# Nanobody variants against a Bacillales DUF4375 protein

The target is a DUF4375 domain-containing protein from Bacillales.

Target sequence: MTNEDYESVVQNATKFSDMSLPVWHLEITGKCLCELSNFDLIRCIRQDVFTDLATFEIIERIDEQNTPFYADIDSMELMEKLSSVNSDILSAYKSKLDKMIENVETNGLIDLADIWMFDEQKETYQGYINIIKSKIH

Starting nanobody, numbered sequentially along the chain: QVQLVESGGGLVQPRGSLRLSCAASGFTVGSAHMSWYRQAPGKEREMVSTIFAGSDRANYSDSVKGRFTISRDNAKNTVYLHMNSLKPEDTAVYYCNARDRKLNPWGQGTQVTVSS

The predicted pose of the binder on its target:
């Protein structure tokens, strides 16, 4: 049995959350932001539905978490999707992003990074952060 | 308790103007994403405009761009929809919505009728 890798976990989650776009859109319109799953937020970015709102909530969730990203593939996907957001939208949240990045770089990558992240995953994650930094500066 | 109350709807002639108001209580409009939606008879509810929390950024549907303007008055805890160059196609019930991490309230709506 192959270990789930990052792509496999994402593909499985997408498969299980495969409501048609109109049905899914109606369902998530009835939810507050905290009720949206990480997969809902990722789908929002991917399909450009509520992109500004999903961006706001993704920043909040990353800023609240200090967990190892290799043990939580949703957290790696959240940062990747955040880095893909249009620079106009990211720049509107510059202050919030600066705080989130400082928290991640100081609190999320210090002591826990040595025990929960492979060097390749750290480089990939930092790459997403660098993309975000370039879009908001 | 959280509440949104819309007002300012009515009957107006084509090319006329209206200003809708959405008065909020129980939360601060500046801390939420504030939206106007509308629903015409026999149609699905559609987004008209959103002004986003923590920024001055606003979105508009293509059908209203250039004619409608969303704005926020934090001192009055109220959101406005300034509607200009109104068309019969703008006839609908207009709903105010607020959305943040814990809330997704809707108002009861205000009728806008643009005579044909």

All structures here are predicted, and the binding outcomes are computed from them rather than measured.

## CDR1 and the CDR3 backbone contacts

The first variant makes the nanobody mutations His33→Met and Leu103→Val. His33, in CDR1, rests against target Leu53 and Phe56, while Leu103, in CDR3, only grazes target Cys32. The pair is predicted to destabilize the complex severely, and no reliable bound structure emerges. A flexible methionine may be a poor substitute for a flat ring, though the valine could also contribute. The starting design remains the running best.

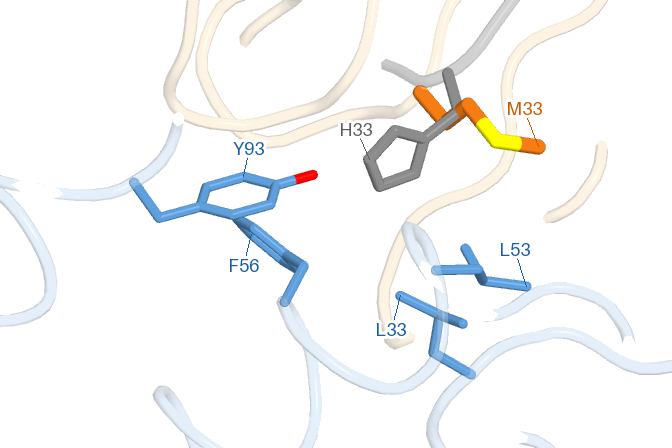
His33→Met near target Leu33, Leu53, Phe56 and Tyr93, with the old side chain gray, the new one orange and the target's residues blue. Here and below, any dashes link polar atoms that lie close in one sampled model; the text counts only contacts that most of the models share.

Next come Arg99→Tyr and Asn104→Leu, both in CDR3. Arg99 hydrogen-bonds to the backbone of target Ile28 and Lys31 and touches target Leu53. Asn104 bonds to the backbone of target Thr29 and Gly30 and lies against target Lys31 and Cys32. Predicted binding is greatly reduced, and the mutations are dropped. The model cannot place this nanobody with confidence, plausibly because leucine has no side-chain hydrogen-bond donor and tyrosine cannot reproduce arginine's arrangement of donors.

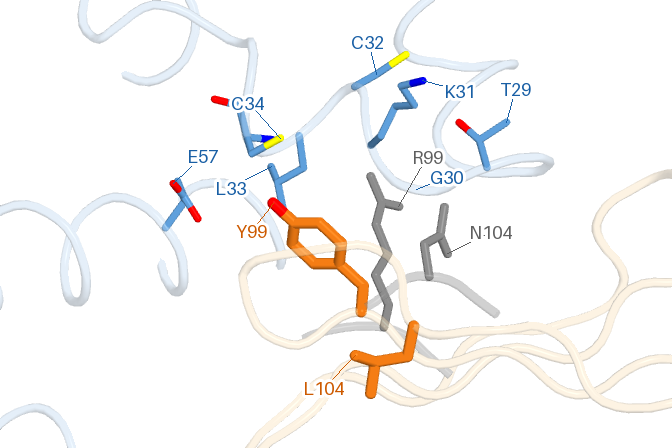
Arg99→Tyr and Asn104→Leu beside target residues Thr29 to Cys34 and Glu57.

Ser31→Glu and His33→Phe are both in CDR1. Ser31 has no lasting contact with the target, and His33 meets target Leu53 and Phe56. The predicted effect is positive, making this the running best. Glu31 also stays clear of the target, while Phe33 keeps histidine's partners. Binder Asn59 gains a hydrogen bond to target Asp52, and binder Phe52 leaves target Leu53. A less polar ring probably suits the hydrophobic patch, although the two mutations are not tested apart.

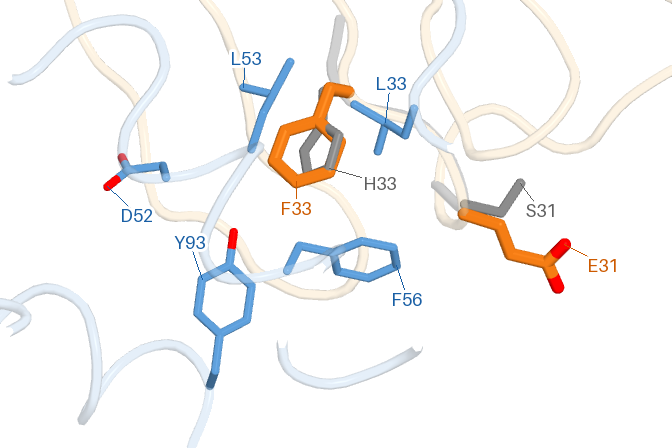
Ser31→Glu and His33→Phe, with target Leu33, Asp52, Leu53, Phe56 and Tyr93.

Arg99→Tyr is now paired with Leu103→Phe. In the running best, Arg99 bonds to the backbone of target Ile28 and Lys31 and touches target Thr29 and Leu53; Leu103 brushes target Cys32. This variant is predicted to be highly damaging and is set aside. Its binding geometry is unresolved. Both variants carrying Tyr99 behave this way, which suggests that the backbone hydrogen bonds from this position matter.

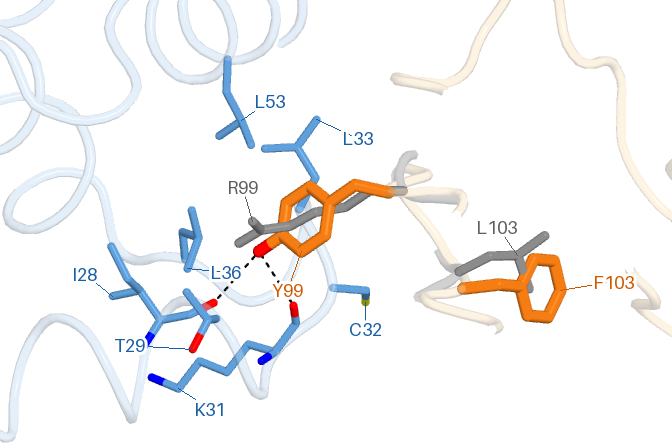
Arg99→Tyr and Leu103→Phe among target Ile28, Thr29, Lys31, Cys32, Leu33, Leu36 and Leu53.

## The Phe56 patch and the target's Leu33 loop

Phe33→Val alters the ring that sits on target Leu53 and Phe56, and Gly54→Arg adds a side chain at a CDR2 position with no stable contact. Together they are expected to hurt badly, so neither is kept. No dependable complex is obtained. Valine may be too short to cover the patch, and arginine may be unwelcome near target Lys96.

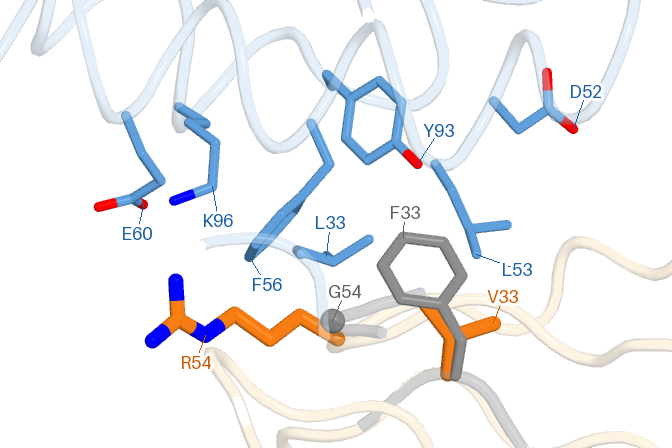
Phe33→Val and Gly54→Arg laid onto the earlier design's pose, with target Leu33, Asp52, Leu53, Phe56, Glu60, Tyr93 and Lys96.

The following variant combines Gly54→Tyr with Asp100→Ser. Gly54 makes no consistent contact, and Asp100, in CDR3, forms a main-chain hydrogen bond with the backbone of target Leu33. Predicted binding is improved, and this becomes the running best. Tyr54 reaches target Phe56 and Lys96, while Ser100 preserves the backbone bond. Binder Phe52 now meets target Ala92 and Tyr93, and the backbone of binder Ala53 bonds to that tyrosine. The broader CDR2 contact is a likely reason, but removing a negative charge near an acidic target surface could help too.

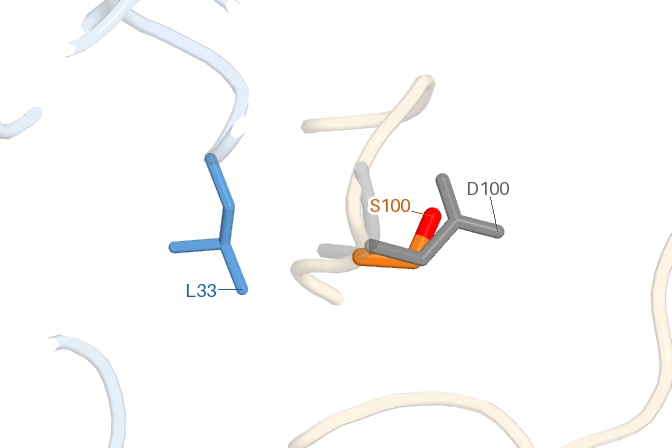
Asp100→Ser next to target Leu33.

Phe33→Asn and Ser100→Arg follow. Phe33 currently lies against target Asp52, Leu53 and Phe56, and Ser100 holds the backbone bond to target Leu33. The predicted effect is strongly negative, and the running best stands. With no trustworthy pose, the cause is uncertain: a small polar amide offers little to a hydrophobic patch, and a long arginine might disturb the backbone pairing.

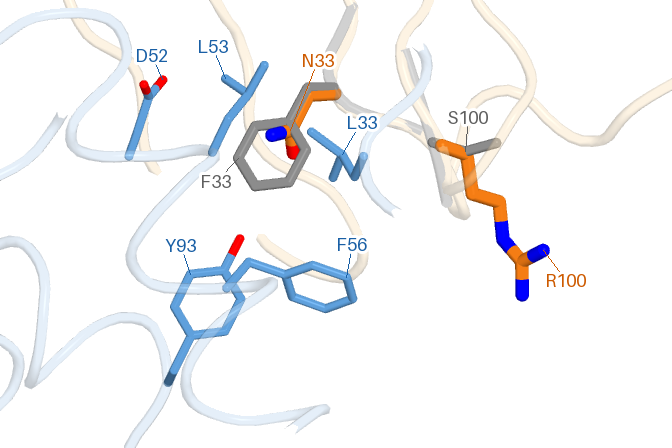
Phe33→Asn and Ser100→Arg superimposed on the earlier design's pose, with target Leu33, Asp52, Leu53, Phe56 and Tyr93.

## CDR2 and the helix carrying target Tyr93

Ser55→Gln lengthens a CDR2 residue that just reaches target Ala92. Alongside it, Arg99→Lys changes the side chain bonded to the backbone of target Ile28 and Lys31. Predicted binding is reduced, so the variant is not adopted. Gln55 hydrogen-bonds to target Tyr93, and Lys99 keeps arginine's backbone partners while also bonding to target Thr29. Salt bridges appear from binder Arg57 to target Asp52 and from binder Arg101 to target Glu60. However, binder Phe52 and Ala53 lose their hold on the Tyr93 helix. The new polar contacts may not compensate for that shift.

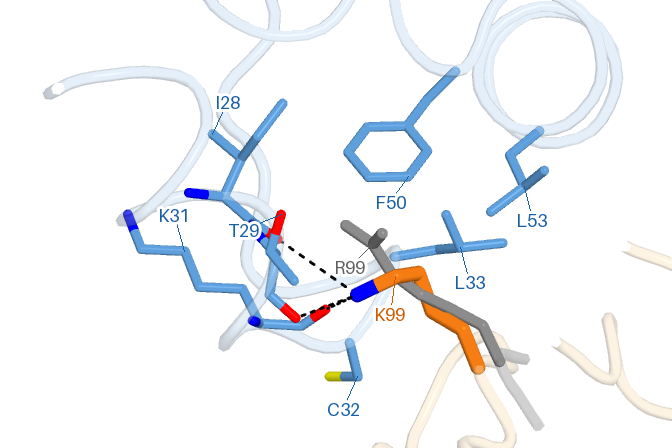
Arg99→Lys with target Ile28, Thr29, Lys31, Cys32, Leu33, Phe50 and Leu53.

Tyr54→Phe removes the hydroxyl from the ring lying on target Phe56 and Lys96, and Leu103→Phe enlarges the residue that skims target Cys32. The combination is predicted to destabilize the complex and is discarded. Both new residues keep the old partners, and the only loss is between binder Phe52 and target Ala92. The contacts do not really explain the decline. Phe103 is compatible with a defined pose here, which points further toward Tyr99 as the problem in their earlier pairing.

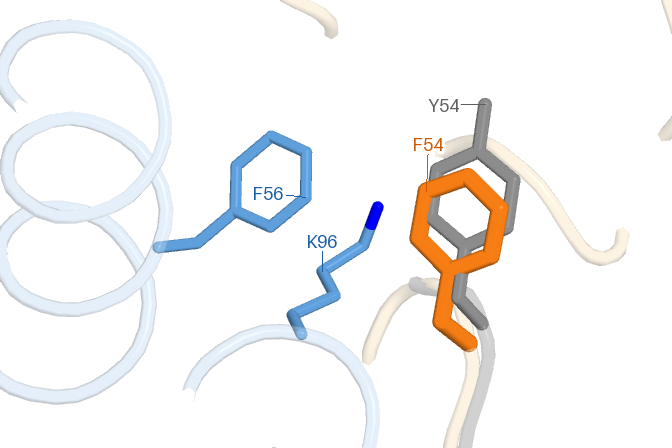
Tyr54→Phe beside target Phe56 and Lys96.

In CDR2, Thr50→His changes a residue in marginal contact with target Asp52, and Arg57→Lys changes one resting on target Asp88 and Ala92. These mutations are expected to hurt, and the running best is retained. His50 lies against target Asp52 and hydrogen-bonds to it, and binder Arg101 gains a salt bridge to target Glu60. Lys57 keeps only target Ala92, however, and binder Ala53 loses its bond to target Tyr93. A looser fit along this helix may outweigh the gains.

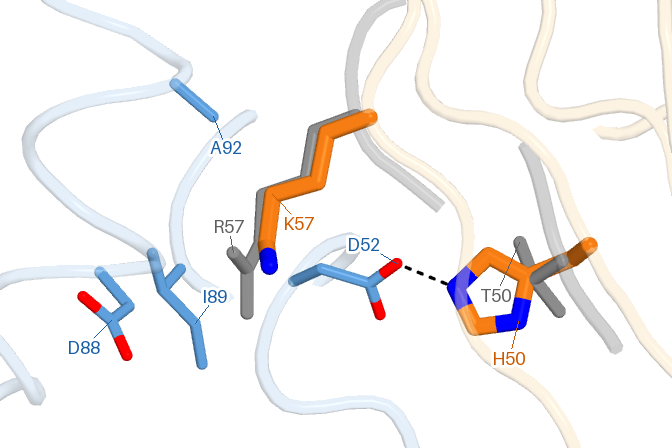
Thr50→His and Arg57→Lys near target Asp52, Asp88, Ile89 and Ala92.

Phe52→Gln replaces the ring that contacts target Asp52, Ala92 and Tyr93, while Ser55→Ile replaces the serine at the edge of target Ala92. Predicted binding falls sharply, and both are left behind. Ile55 settles against target Ala92 and Tyr93, but Gln52 makes only glancing contacts. Binder Arg57 moves from target Asp88 and Ala92 to a salt bridge with target Asp52, and the bond from binder Ala53 disappears. Glutamine probably fills the space between the helices less well than a ring does.

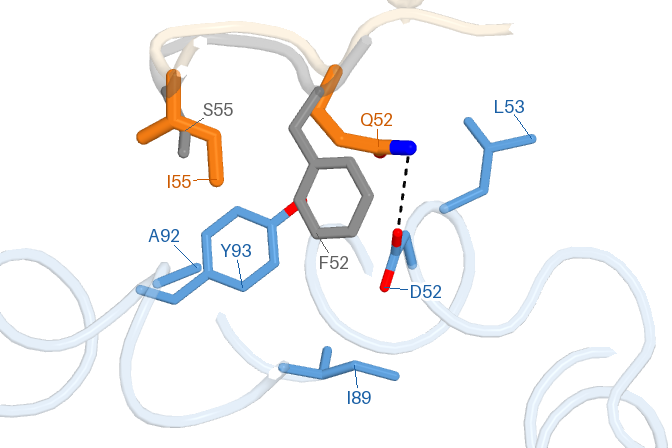
Phe52→Gln and Ser55→Ile with target Asp52, Leu53, Ile89, Ala92 and Tyr93.

Ala53→Ser and Ser100→Arg both affect residues that bond through their main chains, Ala53 to target Tyr93 and Ser100 to target Leu33. The variant is predicted to be very damaging and goes no further. It has no well-defined bound position. Arg100 is shared with an earlier variant that also lost its pose, so a bulky cation may fit poorly here, though it is never tested alone.

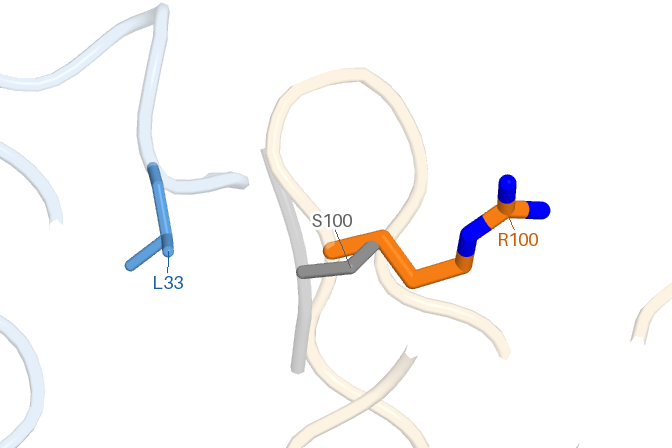
Ser100→Arg alongside target Leu33.

## The Leu53 patch and the target's Thr29–Cys32 segment

Phe33→Leu is tried with Arg57→Gln. Phe33 covers target Asp52, Leu53 and Phe56, and Arg57 leans on target Asp88 and Ala92. The expected effect is a large loss, leaving the running best in place. No convincing pose is found. Leucine joins methionine, valine and asparagine as non-aromatic residues at position 33 that accompany this result, so hydrophobicity alone seems insufficient. Losing Arg57's charge could add to the damage.

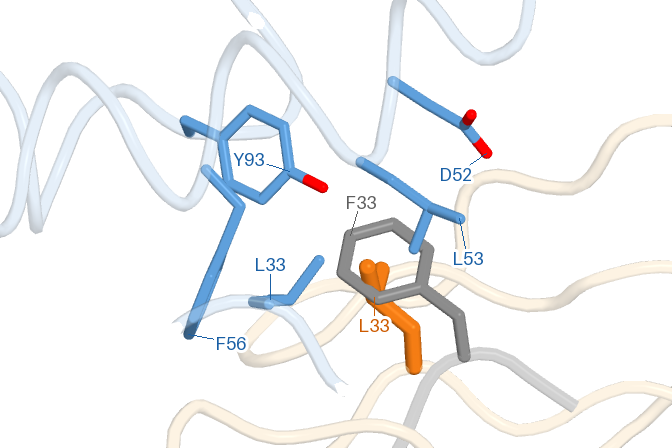
Phe33→Leu near target Leu33, Asp52, Leu53, Phe56 and Tyr93.

Phe33→Trp changes the same ring on target Asp52, Leu53 and Phe56, and Leu103→Ile changes the residue lightly touching target Cys32. This variant is predicted to stabilize the complex and takes over as the running best. Trp33 retains target Leu53 and Phe56, extends to target Leu33 and hydrogen-bonds to target Asp52, while Ile103 stays peripheral. Binder Arg57 forms a salt bridge with target Asp52, binder Arg99 meets target Phe50, and binder Arg101 meets target Leu33. Binder Phe52 and Ala53 release the Tyr93 helix, so those contacts appear dispensable. The indole's broad face and NH donor offer the likeliest explanation, although Ile103 may contribute.

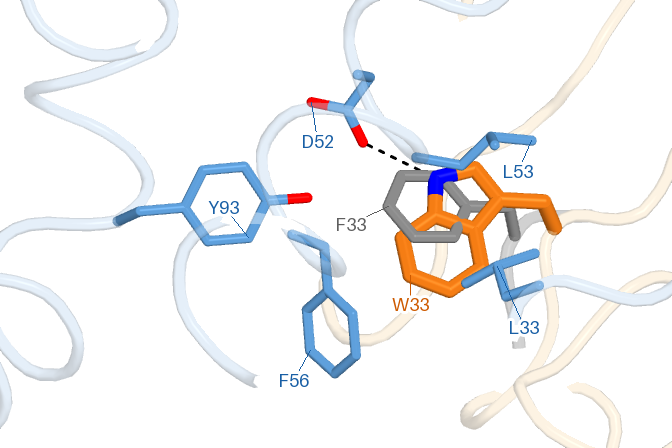
Phe33→Trp with target Leu33, Asp52, Leu53, Phe56 and Tyr93.

Tyr54→Ile removes the ring now resting on target Phe56. Asn104→Gly removes the side chain that bonds to the backbone of target Thr29 and Gly30. The pair is expected to hurt greatly and is not carried forward. The nanobody's placement becomes unreliable, perhaps because it gives up an aromatic contact and a polar anchor at once.

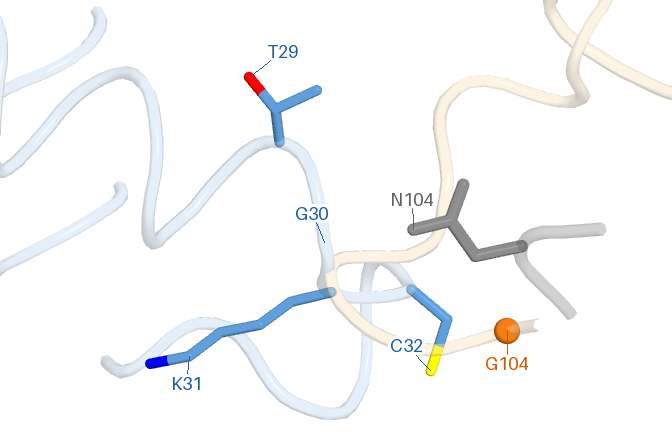
Tyr54→Ile's partner mutation Asn104→Gly, laid onto the earlier design's pose, with target Thr29, Gly30, Lys31 and Cys32.

Phe52→Trp enlarges the ring touching target Asp52, and Asn104→Ile replaces the amide bonded to target Thr29 and Gly30. Predicted binding is much reduced, so the running best is unchanged. Trp52 spreads onto target Ile89, Ala92 and Tyr93, and binder Arg57 switches its salt bridge from target Asp52 to Asp88. Ile104 merely rests on target Gly30. The missing backbone hydrogen bonds are a plausible cause, consistent with the Leu104 and Gly104 variants, though Trp52 cannot be cleared.

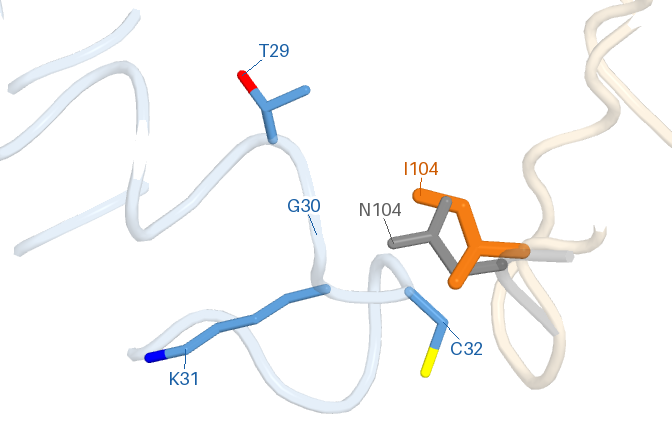
Asn104→Ile beside target Thr29, Gly30, Lys31 and Cys32.

## The complete interface

The overall best design carries Ser31→Glu, His33→Trp, Gly54→Tyr, Asp100→Ser and Leu103→Ile. Its interface is confidently modelled, and its predicted binding is far better than that of the starting nanobody.

Final sequence: QVQLVESGGGLVQPRGSLRLSCAASGFTVGEAWMSWYRQAPGKEREMVSTIFAYSDRANYSDSVKGRFTISRDNAKNTVYLHMNSLKPEDTAVYYCNARSRKINPWGQGTQVTVSS

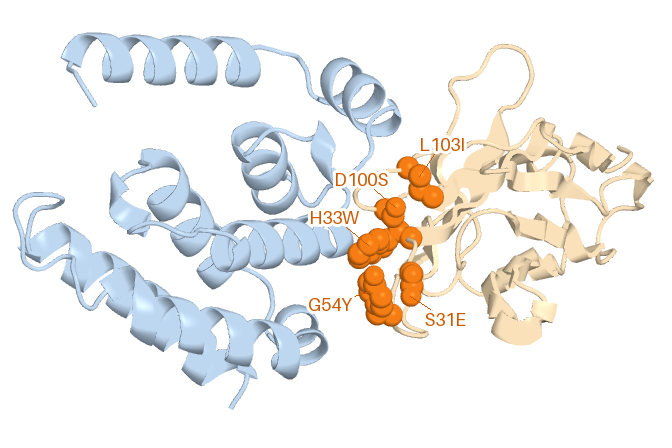
The whole final complex, with the target pale blue, the binder pale orange and side chains that differ from the start as orange spheres.

Every variant changes two residues, so preferences at single positions are inferences. The predictions favor an aromatic residue at binder position 33, ideally tryptophan, which covers target Leu33, Leu53 and Phe56 and bonds to target Asp52. In CDR2 they favor Tyr54 against target Phe56, with Phe52 and Arg57 addressing target Asp52.

In CDR3, the models favor hydrogen bonds to the target's backbone: Arg99 to Ile28 and Lys31, Asn104 to Thr29 and Gly30, and the main chain of a small Ser100 to Leu33. Binder Arg101, never mutated here, pairs with the backbone of target Cys34 and forms salt bridges with target Glu57, Glu60 and Glu64 despite nearby target Arg61. Binder positions 31 and 103 contribute little direct contact.

The predictions argue against non-aromatic residues at binder position 33, glutamine at 52, tyrosine at 99, arginine at 100, and side chains at 104 that cannot donate hydrogen bonds. They also give no reason to trade these anchors for extra contacts along the Tyr93 helix.